# Substitutions in a minibinder against a DUF6522 family protein

The target is a DUF6522 family protein from Xanthomonadaceae.

Target sequence: MPTSPIEVSAAPIAQGLDLPLERFRELMETRRITTLCERGTGEDSGTYRFTFYYGKARLRVLTDATGRILQLPVE

Starting minibinder: MKFKIEILDVEEIEIKEDRVIFRLEDGSEEEIPYKDFFEPNPEMLKDLDEDNYEYFLVVPDKKGNLKAFEPDSKKNKDKFIEILEKIRKNR

Modelled complex:
Amino acid sequence: MPTSPIEVSAAPIAQGLDLPLERFRELMETRRITTLCERGTGEDSGTYRFTFYYGKARLRVLTDATGRILQLPVE
Amino acid sequence: MKFKIEILDVEEIEIKEDRVIFRLEDGSEEEIPYKDFFEPNPEMLKDLDEDNYEYFLVVPDKKGNLKAFEPDSKKNKDKFIEILEKIRKNR
């Protein structure tokens, strides 16, 4: 697969930040949410890590190269 | 709904006073003013000191999608740090 973008579902991110989905979208578009993007190396190779910052809220997720979220809920 | 993160592999970096030029693997160039990058904050800086993960320099677009620039980590690592310093200065 050539250089396709990583595509990440927004709903789980919005939920983890305690935001309605439409509000999350607006905050991303207006740069009110800051995102740290990282690539795994060594034993973490093949994964990506995204950290979202909004006010006091911070959410970190792990994905594969397609953007599928690898974090599993405790339940 | 999904948002997109475009990963861009950087061959060479030209650092200028108010912007950076990334030369990509396909021969194209991206010219990015420092003010267009996400500004590092204390929480983000603390998160950068972790483990087996290497960070990208990130520019959001108007739709909230992201361009994430990964320079050659060995060749360009010092330049990457210099760019972070300039991003902080050009807030």
């Amino acid at each position: 697969m050539p250089t396709s973008p990583i595509e990440v579902s927004a709903a789980p991110i919005a939920q983890g930040l305690d935001l309605p989905l439409e509000r999350f979208r607006e905050l991303m578009e207006t740069r009110r949410i800051t995102t740290l993007c990282e690539r795994g190396t060594g034993e973490d190779s093949g994964t990506y890590r995204f950290t979202f910052y909004y006010g006091k809220a911070r959410l970190r997720v792990l994905t594969d190269a397609t953007g599928r979220i690898l974090q599993l809920p405790v339940e | 709904m999904k948002f997109k993160i475009e990963i861009l592999d950087v061959e060479e970096i030209e650092i200028k006073e108010d912007r950076v030029i990334f030369r990509l693997e396909d021969g194209s160039e991206e010219e990015i003013p420092y003010k267009d990058f996400f500004e590092p904050n204390p929480e983000m800086l603390k998160d950068l000191d972790e483990d087996n993960y290497e960070y990208f320099l990130v520019v959001p677009d108007k739709k909230g999608n992201l361009k994430a620039f990964e320079p050659d980590s060995k060749k360009n690592k010092d330049k990457f740090i210099e760019i972070l310093e300039k991003i902080r200065k050009n807030r």

All structures and outcomes below are computed predictions, untested by experiment.

## E54A

Binder Glu54 forms a backbone hydrogen bond with target Arg39 and rests against target Thr41. With E54A, binding should persist essentially unchanged. Alanine gives up Thr41 but keeps the backbone bond, suggesting that the glutamate side chain adds little. The starting design remains the running best.

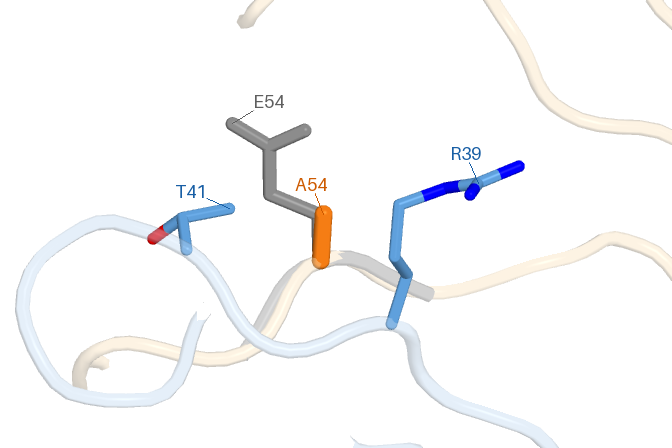
E54A beside target Arg39 and Thr41, with the old side chain gray, the new one orange and the target blue. These views use one predicted model apiece and draw its polar contacts as dashes; the text counts only contacts that most of the models share.

## F38E, Y55W and F56S

Binder Phe38 lies against target Thr34 and Thr35, Tyr55 grazes target Leu36 to Glu38, and Phe56 covers target Cys37 to Arg39 and Tyr48. Together, the substitutions produce a predicted gain in binding and are carried forward. Binder Glu38 adds hydrogen bonds to Thr35, Trp55 meets Leu36, and Ser56 retains the backbone bond to Cys37. A polar group may suit the threonines, though no substitution can be credited individually.

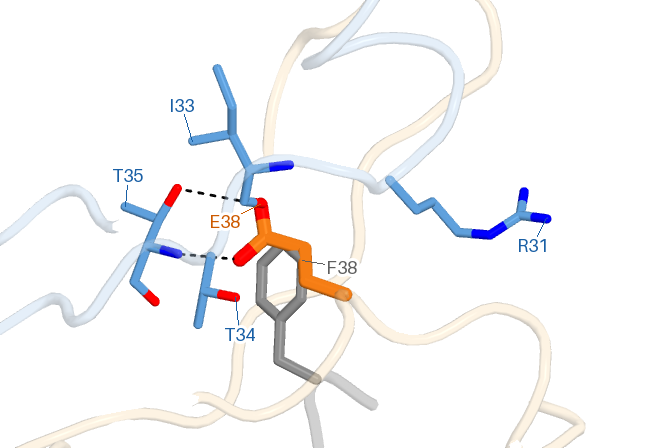
F38E with target Arg31, Ile33, Thr34 and Thr35.

## E43Q

Binder Glu43, in the first helix, scarcely reaches target Tyr53. E43Q seems to help predicted binding and joins the running best. Glutamine settles against the ring, and binder Asp36 and Phe37 regain backbone bonds to target Arg31 that the previous mutant lost. A neutral amide may be easier to shield from water than a carboxylate.

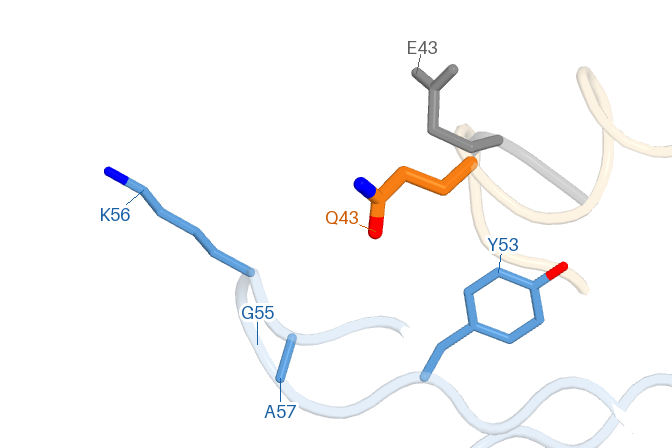
E43Q with target Tyr53, Gly55, Lys56 and Ala57.

## K4R, I5P and D36K

Binder Lys4 touches target Glu7, Ile5 pairs its backbone with target Ile6, and Asp36 bonds through its backbone to target Arg31. This mutant is a predicted setback for binding. Arg4 gains a salt bridge and Lys36 keeps its bond, but Pro5 loses the pairing. Proline lacks an amide hydrogen, so a disrupted strand is a plausible cause.

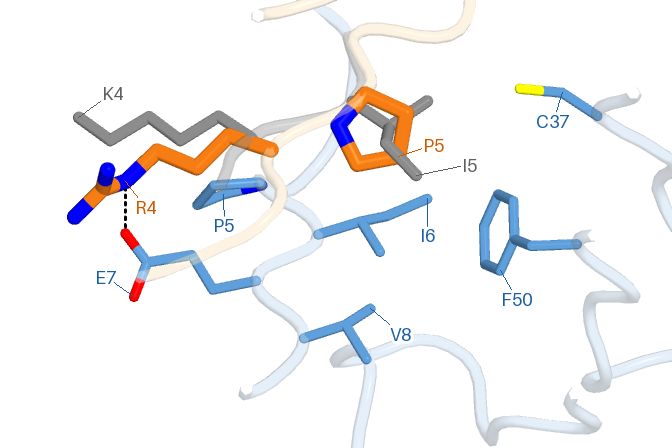
I5P and K4R with target Pro5 to Val8, Cys37 and Phe50.

## E38F, E39D and E54D

Binder Glu38 contacts target Thr34 and Thr35, Glu39 brushes Thr34, and Glu54 pairs with target Arg39. The computed verdict is greatly reduced binding. Phe38 spreads onto target Arg31 and Ile33 but forfeits the hydrogen bond to Thr35, while Asp39 bonds to Thr34 and Asp54 forms a salt bridge with Arg39. Lost bonds from binder Asp36 and Phe37 to Arg31 may contribute.

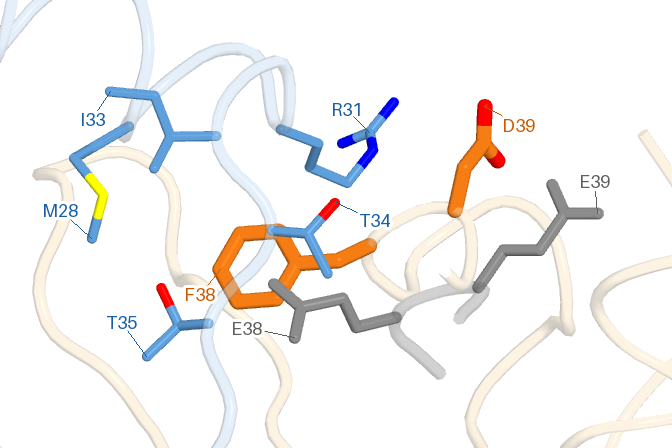
E38F and E39D with target Met28, Arg31 and Ile33 to Thr35.

## E38L, Q43E and S56F

Binder Glu38 bonds to target Thr35, Gln43 leans on target Tyr53, and Ser56 bonds to target Cys37. These substitutions are expected to leave the binder holding the target less tightly. Binder Phe56 recovers its broad contact and Glu43 still meets the tyrosine, but Leu38 cannot supply a side-chain hydrogen bond. Extra hydrophobic surface apparently does not compensate for the polar interactions removed.

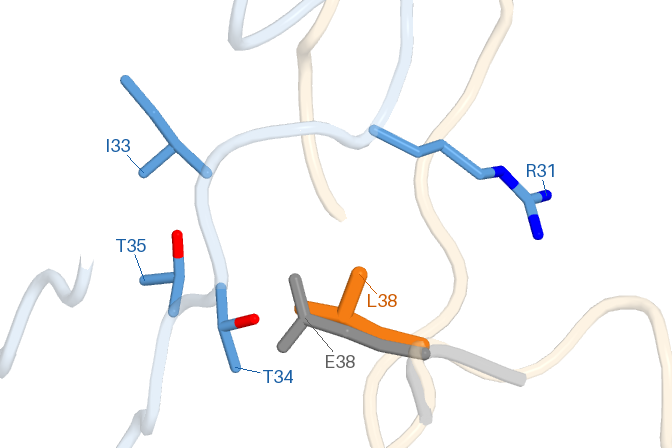
E38L with target Arg31, Ile33, Thr34 and Thr35.

## Q43F, Y53W and P60Y

Binder Gln43 touches target Tyr53, and Pro60 touches target Arg31. The binder's own Tyr53 nestles among target Glu38 to Gly40, Asp44, Arg49 and Leu62, hydrogen bonding to Thr47. When all three are replaced, binding should weaken sharply. Phe43 keeps its contact and Tyr60 gains several, but Trp53 loses the Thr47 bond, and neighbouring binder Asp51 and Asn52 lose polar contacts. The larger rings may fit poorly.

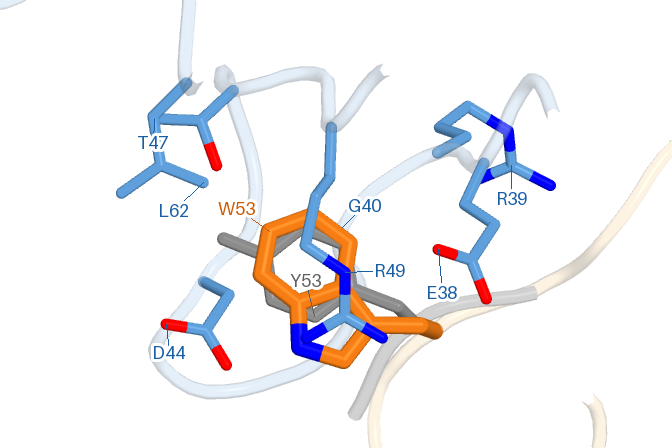
Y53W with target Glu38 to Gly40, Asp44, Thr47, Arg49 and Leu62.

## E54D

Binder Glu54 holds target Arg39 through its backbone. Introduced alone, E54D produces a predicted loss in binding. Aspartate adds a salt bridge to Arg39, yet binder Asp36 and Phe37 release target Arg31. Since alanine was tolerated in the starting design, the fault may lie with aspartate's poor fit to strand geometry.

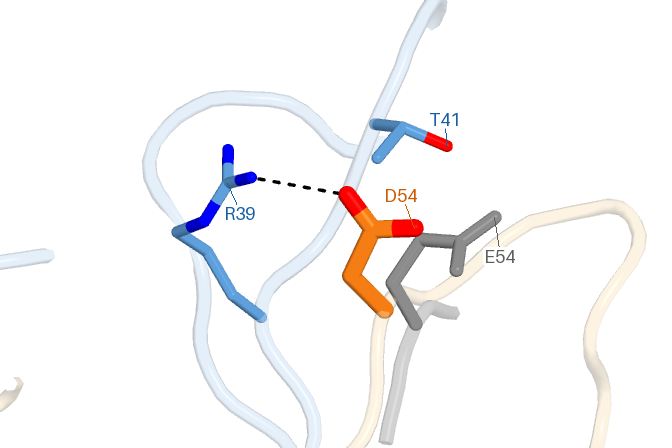
E54D with target Arg39 and Thr41.

## K35R, N52E and P60E

Binder Lys35 grazes target Arg31, Pro60 rests on it, and Asn52 engages target Thr41 and Asp44. The combination seems to hurt predicted binding. Arg35 gains a backbone bond to Arg31 and Glu60 still touches it, but Glu52 keeps only backbone bonds to Thr41. Replacing a hydrogen-bond donor with an acid beside Asp44 is probably unfavorable.

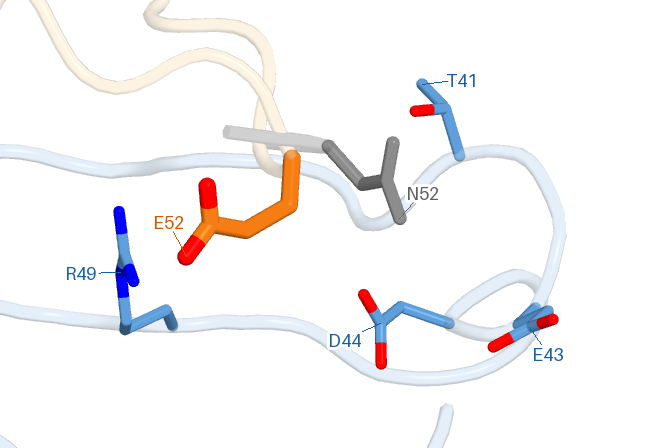
N52E with target Thr41, Glu43, Asp44 and Arg49.

## F3M, D26N and E54R

Binder Phe3 sits among target Val8, Ala10, Phe24, Met28 and Phe52; Asp26 has no stable target contact; Glu54 pairs with target Arg39. The mutant is a major predicted setback. Asn26 stays uninvolved and Arg54 adds target Thr41, while Met3 packs only against the two phenylalanines. An underfilled hydrophobic pocket is the likeliest explanation.

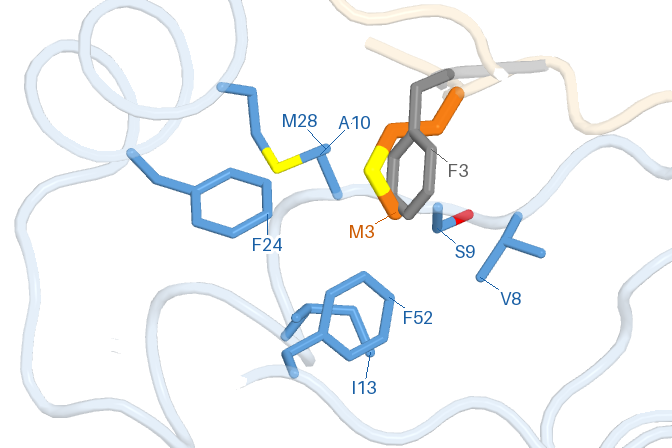
F3M with target Val8 to Ala10, Ile13, Phe24, Met28 and Phe52.

## F3K, F37N and N41F

Binder Phe3 fills that pocket, Phe37 bonds through its backbone to target Arg31, and Asn41 touches target Tyr53. The modelled verdict is much reduced binding. Phe41 keeps its contact, but Asn37 disengages and Lys3 retains only a backbone bond to target Val8. A charged side chain probably suits this nonpolar site badly.

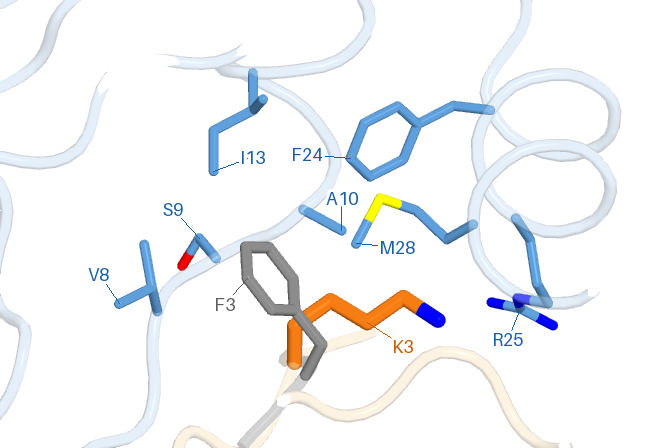
F3K with target Val8 to Ala10, Ile13, Phe24, Arg25 and Met28.

## K2N

Binder Lys2 lies along target Glu7 and Val8. K2N is predicted to loosen binding. Asparagine keeps both contacts and adds hydrogen bonds to target Glu7 and Ser9, so the contacts do not explain the loss. Removing a positive charge near Glu7 may matter.

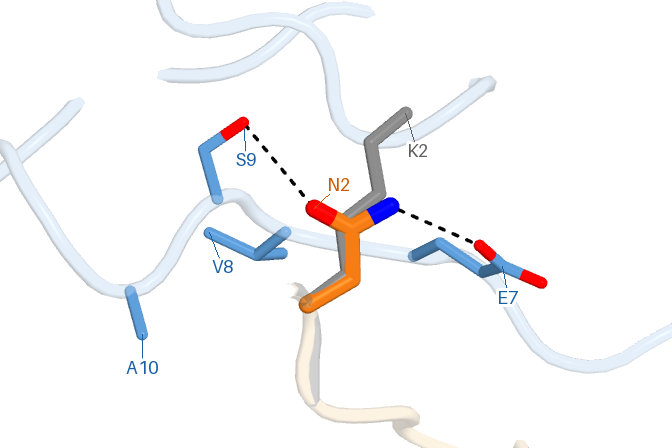
K2N with target Glu7 to Ala10.

## P60E

Binder Pro60 rests against target Arg31. With P60E alone, binding should weaken greatly. Glutamate only skims target Met28, Glu29, Arg31 and Ile33, and binder Glu38 loses its hold on target Thr34 and Thr35. Compact, rigid proline may keep this region seated, although the earlier mutant containing P60E suffered less.

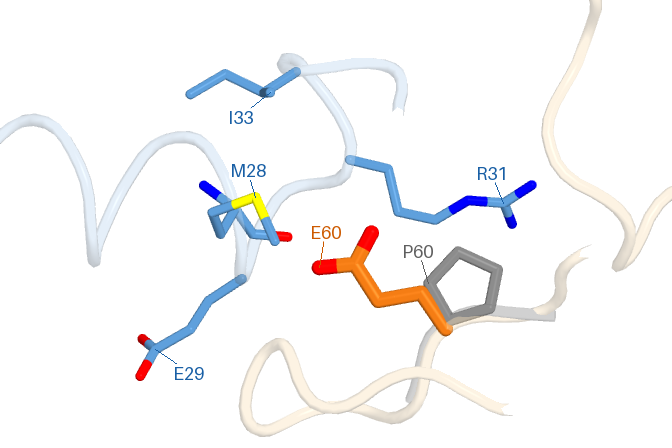
P60E with target Met28, Glu29, Arg31 and Ile33.

## E6K, N41D and N52F

Binder Glu6 barely reaches target Pro5, Asn41 touches target Tyr53, and Asn52 bonds to target Thr41 and Asp44. Introduced into the running best, these substitutions produce a computed loss in binding. Lys6 remains peripheral and Asp41 adds target Thr34, whereas Phe52 loses Asp44. As with N52E, the missing amide may be responsible.

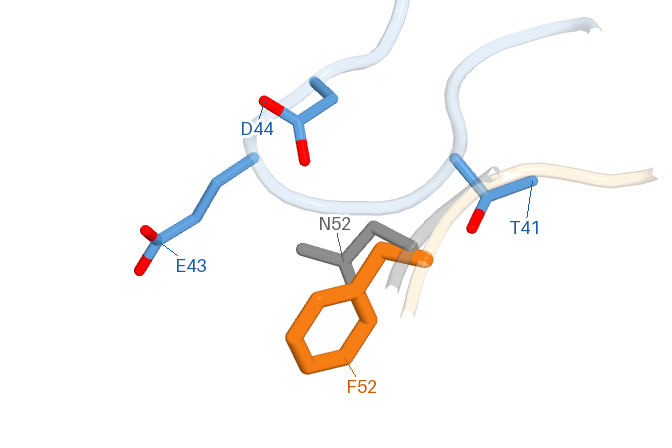
N52F with target Thr41, Glu43 and Asp44.

## F37N, N41K and E70L

Binder Phe37 bonds to target Arg31, Asn41 meets target Tyr53, and Glu70 forms a salt bridge with target Arg39. The set seems to hurt predicted binding severely. Lys41 adds target Thr34, but Asn37 detaches, Leu70 cannot pair with a charge, and binder Glu38 leaves target Thr35. These losses may act together.

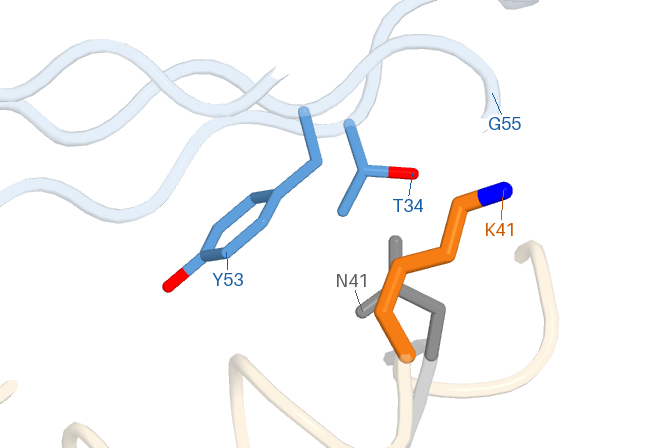
N41K with target Thr34, Tyr53 and Gly55.

## Q43E, Y53D and E54D

Binder Gln43 touches target Tyr53, binder Tyr53 occupies the site around target Thr47 and Arg49, and Glu54 pairs with target Arg39. This mutant is a predicted setback. Binder Glu43 gains a salt bridge with target Lys56, but Asp53 has no lasting contact, and Asp54 loses its pairing and approaches target Glu38. Lost aromatic packing and charge repulsion probably both contribute.

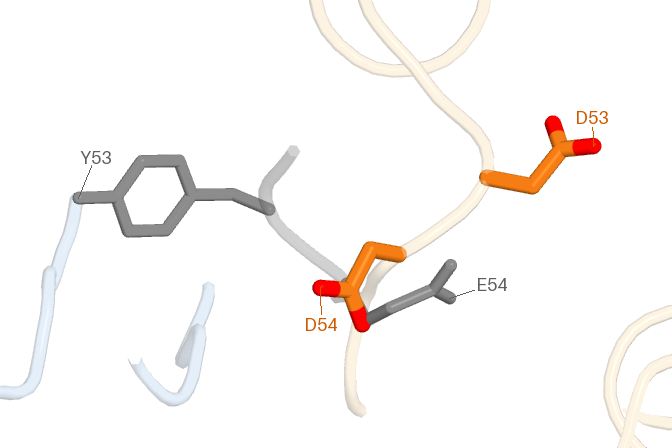
Y53D and E54D, with the old binder laid onto the new pose and no target residue close enough to draw.

## Y53K

Binder Tyr53 combines broad packing with a hydrogen bond to target Thr47. The predicted verdict on Y53K is reduced binding. Lysine loses both and lies near the like charge of target Arg60. Together with the tryptophan and aspartate mutants, this suggests that the site prefers a ring bearing a hydroxyl.

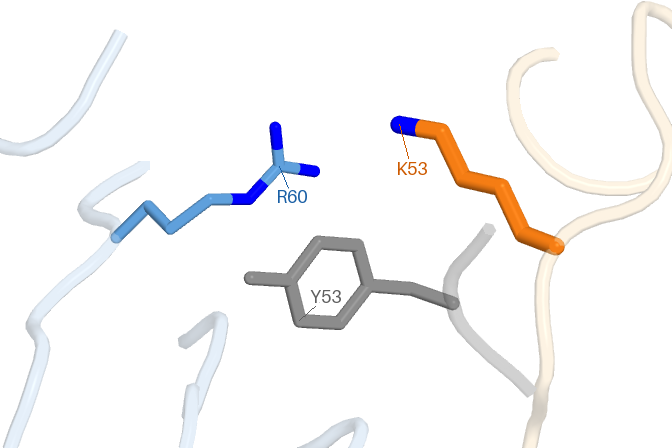
Y53K near target Arg60, with the old binder laid onto the new pose.

## E6Q, D47Y and K63H

Binder Glu6 and Lys63 graze target Pro5 and Glu29 respectively, while Asp47 bonds to target Tyr53 and forms a salt bridge with target Arg58. The substitutions are expected to leave binding less tight. Gln6 bonds to target Thr3 and His63 stays marginal, but Tyr47 makes no stable contact. Losing aspartate's polar partners is the probable cost.

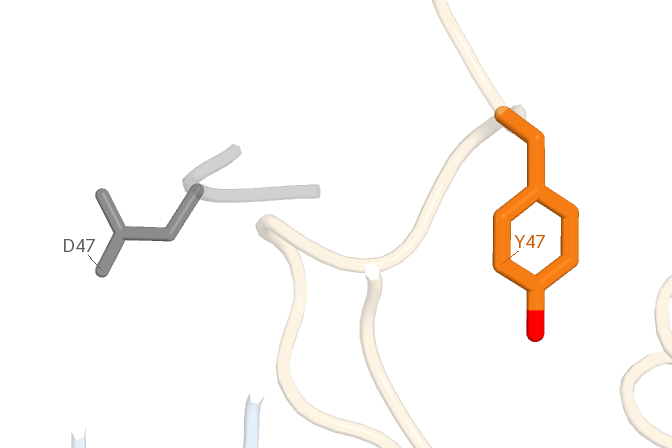
D47Y, with the old binder laid onto the new pose and no target residue close enough to draw.

## E38K

Binder Glu38 contacts target Thr34 and hydrogen bonds to the Thr35 backbone. With E38K, binding should weaken. Lysine abandons Thr35 and lies against target Arg31, Arg32 and Thr34. Like phenylalanine and leucine, it offers no side-chain hydrogen-bond acceptor, and its charge may be unwelcome beside the arginines.

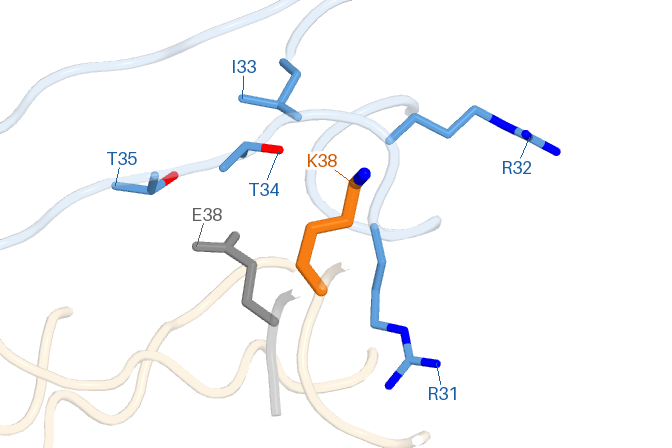
E38K with target Arg31 to Thr35.

## The best design and the target's preferences

The best design carries F38E, E43Q, Y55W and F56S. It is predicted to bind far better than the starting design, through a confidently modelled interface.

Final sequence: MKFKIEILDVEEIEIKEDRVIFRLEDGSEEEIPYKDFEEPNPQMLKDLDEDNYEWSLVVPDKKGNLKAFEPDSKKNKDKFIEILEKIRKNR

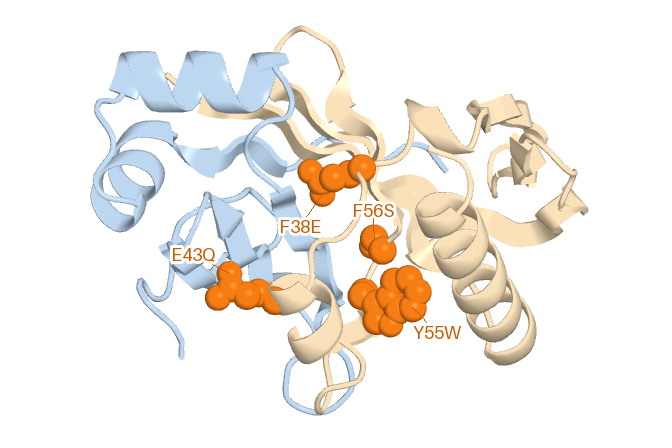
The final complex, with the target pale blue, the binder pale orange and side chains that differ from the start as orange spheres.

The predictions favor backbone pairing along two target segments, Ile6 to Ala10 and Cys37 to Thr41, supported by two aromatic anchors. Binder Phe3 fills the hydrophobic pocket around target Phe24 and Phe52, and binder Tyr53 packs near target Arg49 while bonding to Thr47.

Around these, the predictions favor glutamate at binder position 38 for target Thr35, neutral glutamine at 43 for target Tyr53, and proline at 60 against target Arg31. Evidence from combined substitutions also supports keeping binder Phe37, Asn52, Ser56 and the acids Asp47 and Glu70, which meet target Arg58 and Arg39.

They disfavor charged replacements for either anchor or for binder Pro60, lysine at 38, asparagine at 2, aspartate at 54 and probably proline within the first strand. An added hydrogen bond or salt bridge does not by itself ensure better predicted binding.